Substitutions in a minibinder against the signal recognition particle 19 kDa protein

The target is the signal recognition particle 19 kDa protein from Candidatus Verstraetearchaeota, part of the machinery that directs new proteins to membranes. The site combines a helix near its C-terminus with an earlier, positively charged stretch that is mostly loop. All structures and outcomes here are computed predictions, and none is an experimental measurement.

Target sequence: MSRDRNYLVVWPAYFDSQRTRLEGRKVPKALSVEAPSVELIYEVCKELGLAPILELDKRLPRSHWEKSGRVLIKKVKKKTDLLMEIGKALHDKSLALKLKPGSKSK

Starting 65-residue binder: YSFSLSTKIRILIYYHNMYQDIKNNPGKYDKDDAAAVAAFMADLMKEVAKETGEELTIEELEKLL

Structure prediction before any mutation:
């Protein structure tokens, strides 16, 4: 139940480099991530202090994709600014994982 | 945000190269990509400058890797 109406729904599609803006991407393509996991987005939001709630069984309404999940965050500033902060942190974290020699498996 | 200095430098080089690619190939990217990448670079440059104690160029930072 939406007990606090001052929150935002954040979908993985918002940050997906494989989508166009019309397909739901909300951040610049050069700063998006290929097929970002909802779990990584949750971790990033937690690190940013946005009090995220992870909801694994949700689908983006306009997508015929399988369930992607979503993250609910506290709306502490404009949606566009929050999405840019999340996108930056997500992109940096994803890139750092690819650059480290021991970031595979486990 | 707690990457090592070397990881921060590698991310910064990635953004630098992407910024050059956007400038040379604008049709490949969204209209706002250059500005967004430049802002991310600037933030990370400030962080790196704090850790190194000086403002180094990308080329100088590469030598630290």
């Amino acid at each position: 139940m939406s007990r606090d109406r001052n929150y935002l729904v954040v979908w993985p599609a918002y940050f997906d480099s494989q989508r166009t803006r019309l397909e739901g991407r909300k951040v610049p393509k050069a700063l998006s991530v290929e097929a970002p996991s909802v779990e990584l987005i949750y971790e990033v939001c937690k690190e940013l202090g946005l009090a995220p709630i992870l909801e694994l069984d949700k689908r983006l309404p306009r997508s015929h994709w399988e369930k992607s999940g979503r993250v609910l965050i506290k709306k502490v500033k404009k949606k566009t600014d929050l999405l840019m902060e999340i996108g930056k942190a997500l992109h940096d974290k994803s890139l750092a994982l690819k650059l480290k020699p021991g970031s595979k498996s486990k | 945000y707690s990457f090592s200095l070397s990881t921060k430098i590698r991310i910064l080089i990635y953004y630098h190269n992407m910024y050059q690619d956007i400038k040379n190939n604008p049709g490949k990217y969204d209209k706002d990509d250059a500005a967004a990448v430049a802002a991310f670079m600037a933030d990370l440059m400030k962080e790196v400058a704090k850790e190194t104690g000086e403002e180094l160029t990308i080329e100088e930072l590469e030598k630290l890797l």

At the start, binder Phe3, in a loop, and Thr7, Ile11, Tyr14 and Tyr15, in helix 1, lie against the target helix between His91 and Ala96. Binder Asp30, Asp32 and Asp33 meet the basic stretch between target Arg21 and Ala30. Each step modifies the incumbent, the best design so far, and is compared with it.

The first step changes phenylalanine 40 to glutamine in binder helix 2, and the design ranks far better. The phenylalanine rests against target Leu31, Met84 and Lys88. Glutamine gives up Met84 but adds hydrogen bonds to target Asp92 and the Lys88 backbone, and helix 1 gains contacts with target Leu95 and Ala96. An amide probably suits this spot because it satisfies polar groups that a phenyl ring cannot. This variant becomes the incumbent.

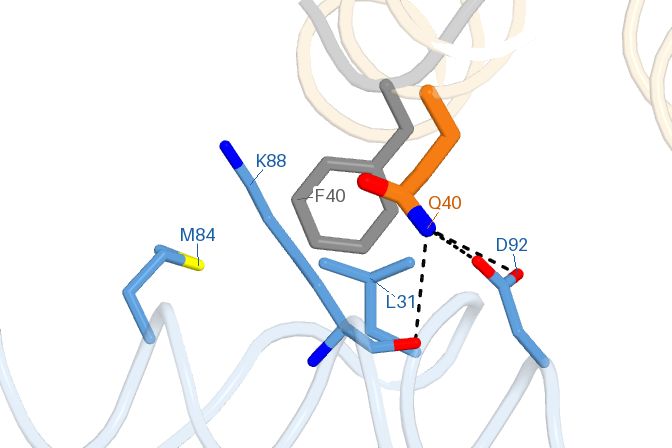
Phenylalanine 40 to glutamine, with the old side chain gray, the new one orange, and target Leu31, Met84, Lys88 and Asp92 blue. Each close-up shows one of several predicted models, with close polar atoms joined by dashes; the text counts only contacts that most of the models share.

Changing aspartate 43 to glutamine, also in helix 2, leaves the ranking about the same. Neither side chain makes lasting contact with the target, and the incumbent stays.

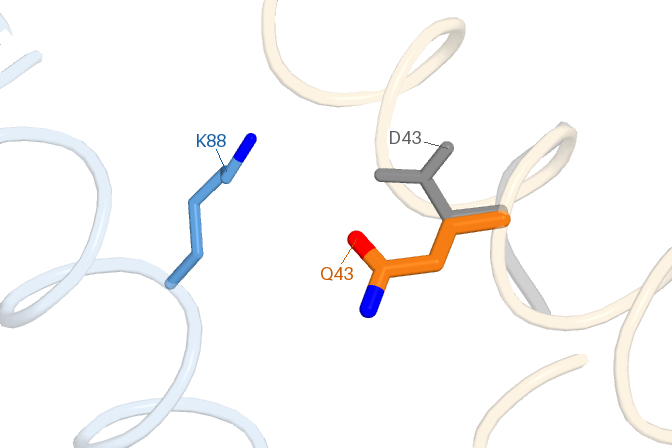
Aspartate 43 to glutamine, shown with target Lys88.

The next step, aspartate 43 to asparagine, also ranks about level and is not kept. The shorter amide finds no steady partner either, so the charge here appears to matter little.

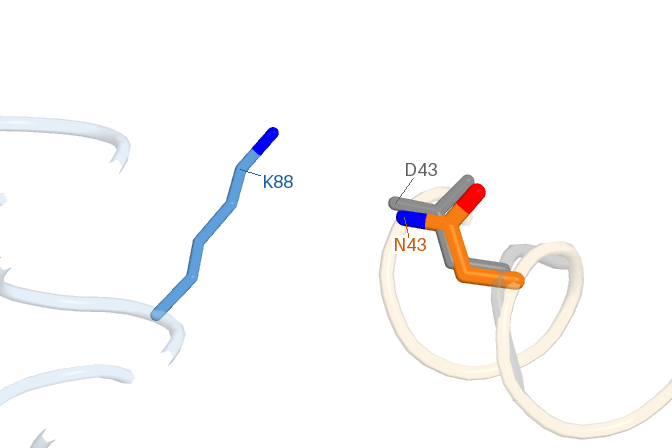
Aspartate 43 to asparagine, shown with target Lys88.

With aspartate 33 changed to asparagine, early in helix 2, the design ranks far worse. The aspartate nestles against target Lys29 and Ala30 and hydrogen bonds to their backbone, whereas the variant cannot be placed reliably. The two side chains are nearly the same size, which suggests that this loop needs the charged carboxylate, a strong acceptor for backbone NH groups.

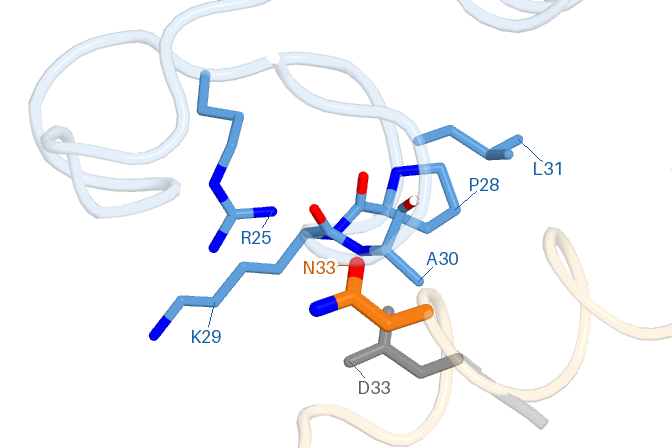
Aspartate 33 to asparagine, overlaid on the earlier pose, with target Arg25 and Pro28 to Leu31.

Arginine 10 to methionine, in helix 1, together with glutamine 40 to glutamate ranks far worse. Either residue at binder position 10 touches target Leu99. Glutamate forms a salt bridge with target Lys88, but loses the glutamine's hydrogen bonds and Leu31 contact and brings a negative charge close to target Asp92. Repulsion is a plausible cause, although this step cannot separate the two substitutions.

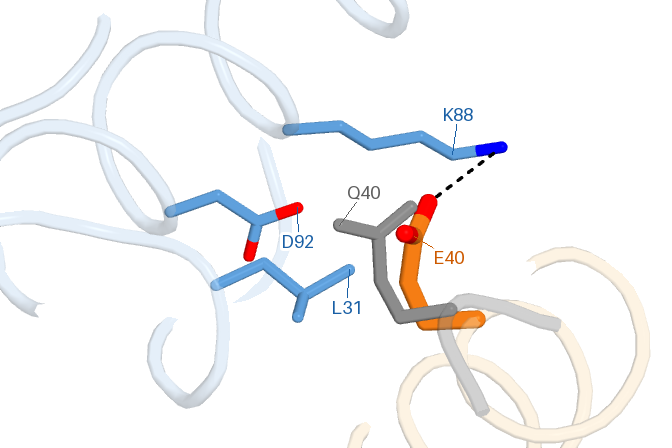
Glutamine 40 to glutamate, with target Leu31, Lys88 and Asp92.

Pairing phenylalanine 3 to histidine with aspartate 33 to valine also ranks far worse. In the incumbent, Phe3 lies across target Asp92, Lys93 and Ala96, but the variant has no well-defined placement. Valine cannot reproduce the aspartate's hydrogen bonds, and histidine is more polar than phenylalanine, so either may contribute.

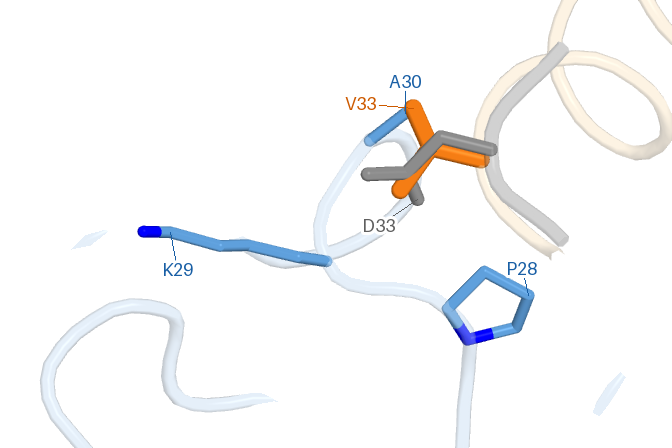
Aspartate 33 to valine, overlaid on the earlier pose, with target Pro28, Lys29 and Ala30.

Tyrosine 15 to glutamine, in helix 1, gives a far worse ranking. The tyrosine hydrogen bonds to target His91 and Asp92 while pressing against His91 and Leu95. With glutamine, the binder's position becomes uncertain. An amide can form hydrogen bonds too, but presumably lacks the reach and flat surface needed here.

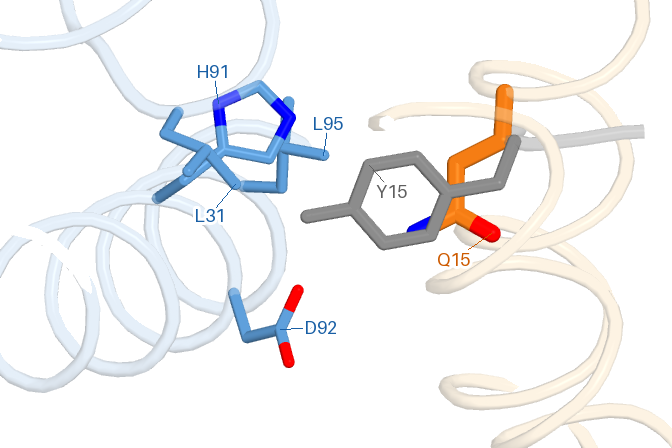
Tyrosine 15 to glutamine, with target Leu31, His91, Asp92 and Leu95.

When phenylalanine 3 is changed to glutamine, the design ranks far worse. The ring's contacts with target Asp92, Lys93 and Ala96 disappear, and glutamine makes no steady ones of its own. A large nonpolar side chain seems to hold this end of the binder against the target helix.

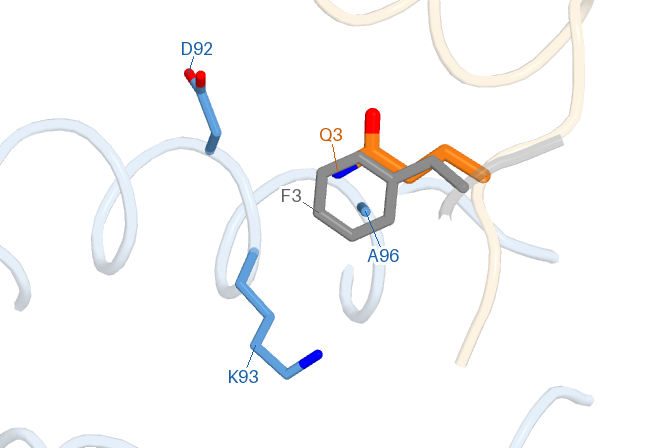
Phenylalanine 3 to glutamine, with target Asp92, Lys93 and Ala96.

Tyrosine 1 to glutamine, at the binder's N-terminus, ranks better and joins Gln40 in the incumbent. Both side chains only graze target Glu47, so the contacts do not explain the gain.

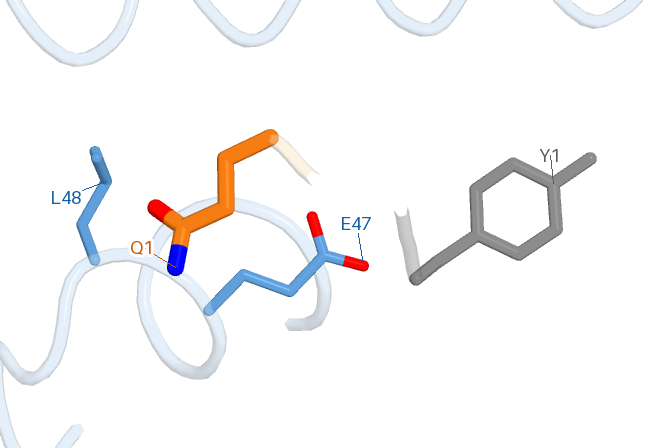
Tyrosine 1 to glutamine, with the old binder overlaid on the new pose, and target Glu47 and Leu48.

Arginine 10 to methionine, now alone, makes little difference to the ranking and is not kept. In this incumbent the arginine touches target Pro101, while methionine touches Leu99. This tolerance points to the glutamate at binder position 40 as the likely liability in the earlier pair.

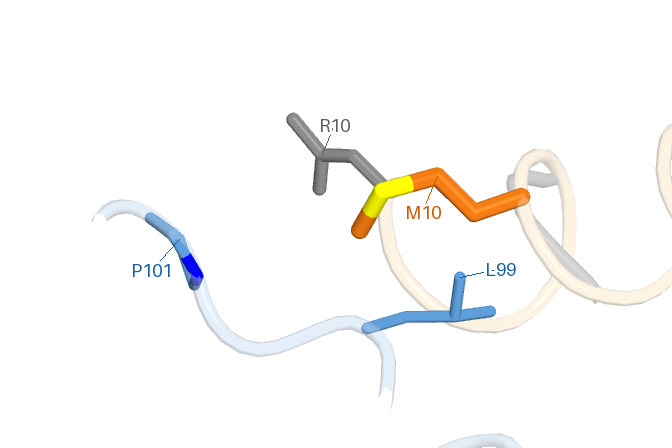
Arginine 10 to methionine, with target Leu99 and Pro101.

Changing glutamine 40 to proline ranks far worse. Proline still meets target Lys88, but loses Leu31 and the hydrogen bond to Asp92. Like glutamate, it has no donor to offer that aspartate, and it may also distort helix 2.

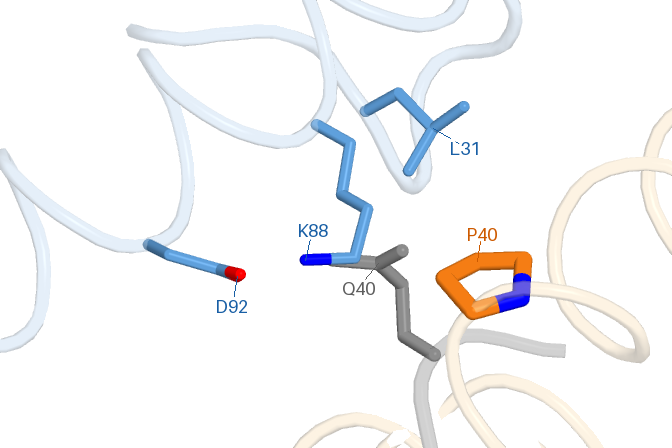
Glutamine 40 to proline, with target Leu31, Lys88 and Asp92.

Aspartate 33 to tyrosine likewise ranks far worse. The binder adopts a different pose, in which the tyrosine lies against target Tyr7, Ala51, Ile53 and Lys74 and hydrogen bonds to the Ala51 backbone. The move suggests that a bulky, neutral ring cannot replace the carboxylate at the original loop.

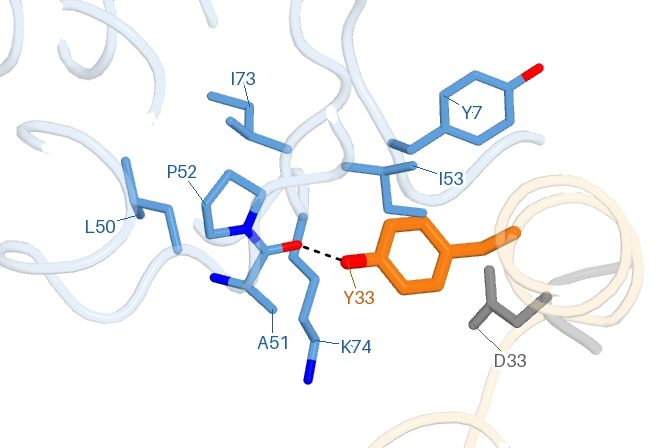
Aspartate 33 to tyrosine, with the old binder overlaid on the new pose, and target Tyr7, Ala51, Ile53 and Lys74.

Combining tyrosine 29 to tryptophan, in the loop before helix 2, with leucine 44 to tyrosine, within that helix, ranks better, and both are carried forward. Neither original residue engages the target steadily. Trp29 now reaches target Ala30, while Tyr44 touches and hydrogen bonds to target Asp92. Binder Lys28 gains a backbone hydrogen bond to target Lys29, although contacts with target Lys93 and Leu31 lapse at binder Phe3 and Gln40, respectively. The larger side chains plausibly extend both halves of the interface, but their separate contributions are unknown.

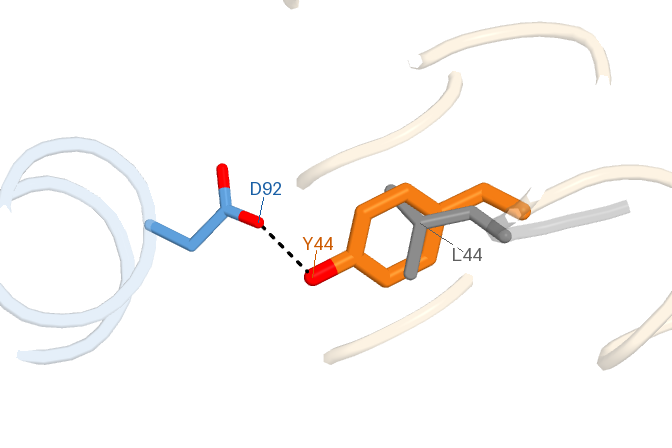
Leucine 44 to tyrosine, with target Asp92.

Isoleucine 11 to phenylalanine plus tyrosine 15 to phenylalanine ranks far worse, and no dependable pose emerges. Binder position 15 loses the hydroxyl that bonds to target His91 and Asp92, while a ring at position 11 may crowd target Leu95, where the isoleucine sits. Either could be responsible.

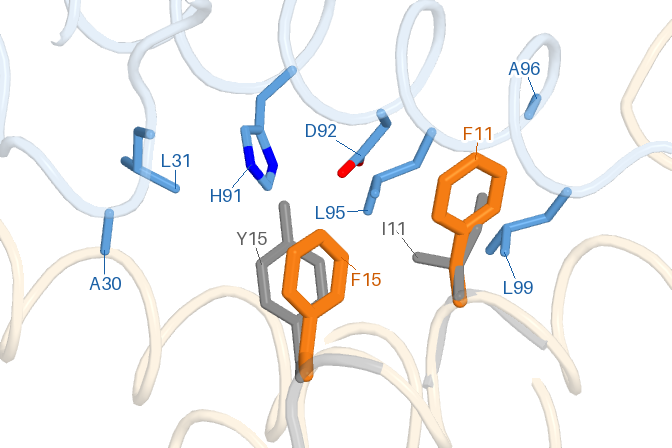
Isoleucine 11 and tyrosine 15 each to phenylalanine, overlaid on the earlier pose, with target His91, Asp92, Leu95 and Ala96.

Phenylalanine 3 to glycine with tyrosine 15 to phenylalanine again yields a far worse ranking, with the placement unresolved. The same hydroxyl is missing, along with the ring that covers target Asp92 and Ala96. Both pairs are consistent with a role for the hydroxyl, but neither isolates it.

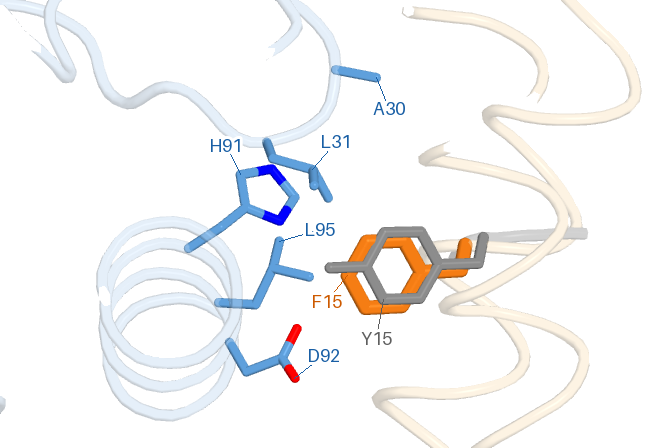
Tyrosine 15 to phenylalanine, overlaid on the earlier pose, with target His91, Asp92 and Leu95.

A step joining isoleucine 11 to valine with aspartate 32 to phenylalanine ranks far worse and leaves the pose in doubt. Binder Asp32, in helix 2, forms a salt bridge with target Arg21 and leans on Pro28. Phenylalanine cannot make that bridge, and the shorter valine may reach target Leu95 less well, so both are possible causes.

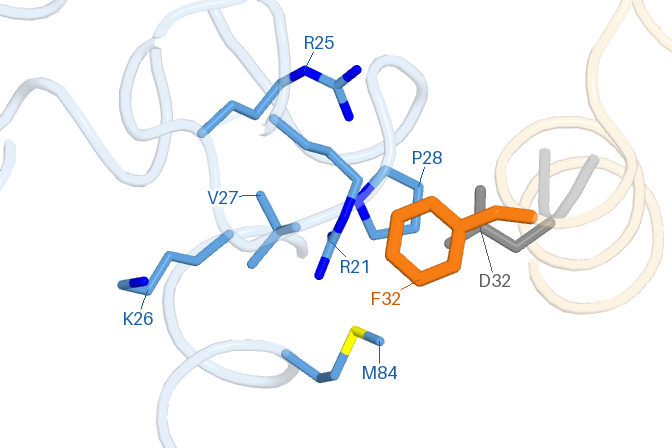
Aspartate 32 to phenylalanine, with target Arg21, Arg25 and Pro28.

With phenylalanine 3 changed to isoleucine and aspartate 32 to glutamate, the design ranks far worse. Glutamate preserves the contacts with target Arg21 and Pro28, while isoleucine keeps Ala96 but loses Asp92. Binder Tyr15 also stops resting against target Asp92, and binder Lys28 loses its backbone hydrogen bond. Conserving charge and hydrophobicity is apparently insufficient, and shape may matter at one or both positions.

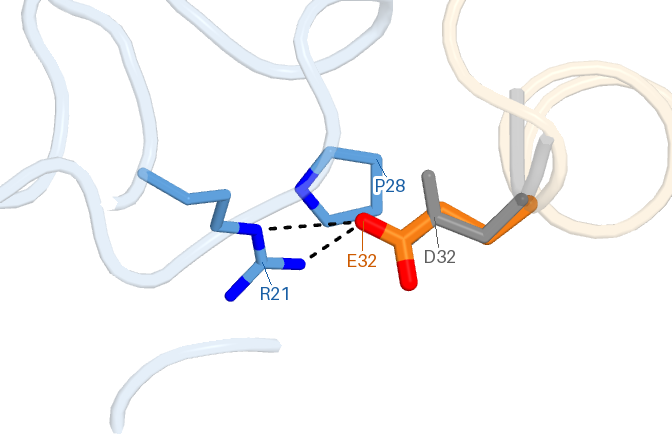
Aspartate 32 to glutamate, with target Arg21 and Pro28.

The best design overall carries tyrosine 1 to glutamine, tyrosine 29 to tryptophan, phenylalanine 40 to glutamine and leucine 44 to tyrosine. It ranks far better than the start, and its interface is predicted with confidence.

Final sequence: QSFSLSTKIRILIYYHNMYQDIKNNPGKWDKDDAAAVAAQMADYMKEVAKETGEELTIEELEKLL

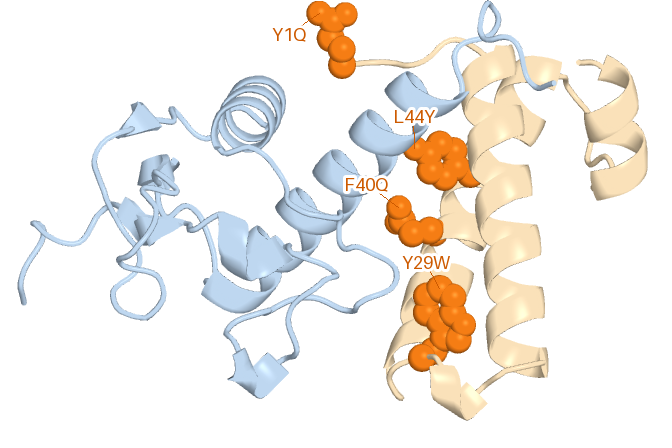
The final complex, with the target pale blue, the binder pale orange and the side chains that differ from the start as orange spheres.

The predictions favor a binder that holds both parts of the site. Along the target helix, they favor hydrogen bond donors around Asp92, supplied by binder Tyr15, Gln40 and Tyr44, with nonpolar support from binder Phe3 and Ile11 against target Ala96 and Leu95. At the basic stretch, they favor binder Asp33 against the backbone of target Lys29 and Ala30, with binder Asp30 and Asp32 paired to target Arg25 and Arg21. Binder Trp29 and Tyr44 help as a pair, and Gln1 helps for no evident structural reason. The evidence is most direct at binder positions 3, 15, 33 and 40, since positions 11 and 32 change only in pairs and position 30 is untested.

Binder positions 10 and 43 tolerate the substitutions tried. The predictions argue against replacing the rings at positions 3 and 15 with glutamine, placing an acid or proline at position 40, or exchanging Asp33 for a neutral residue, even one as similar as asparagine.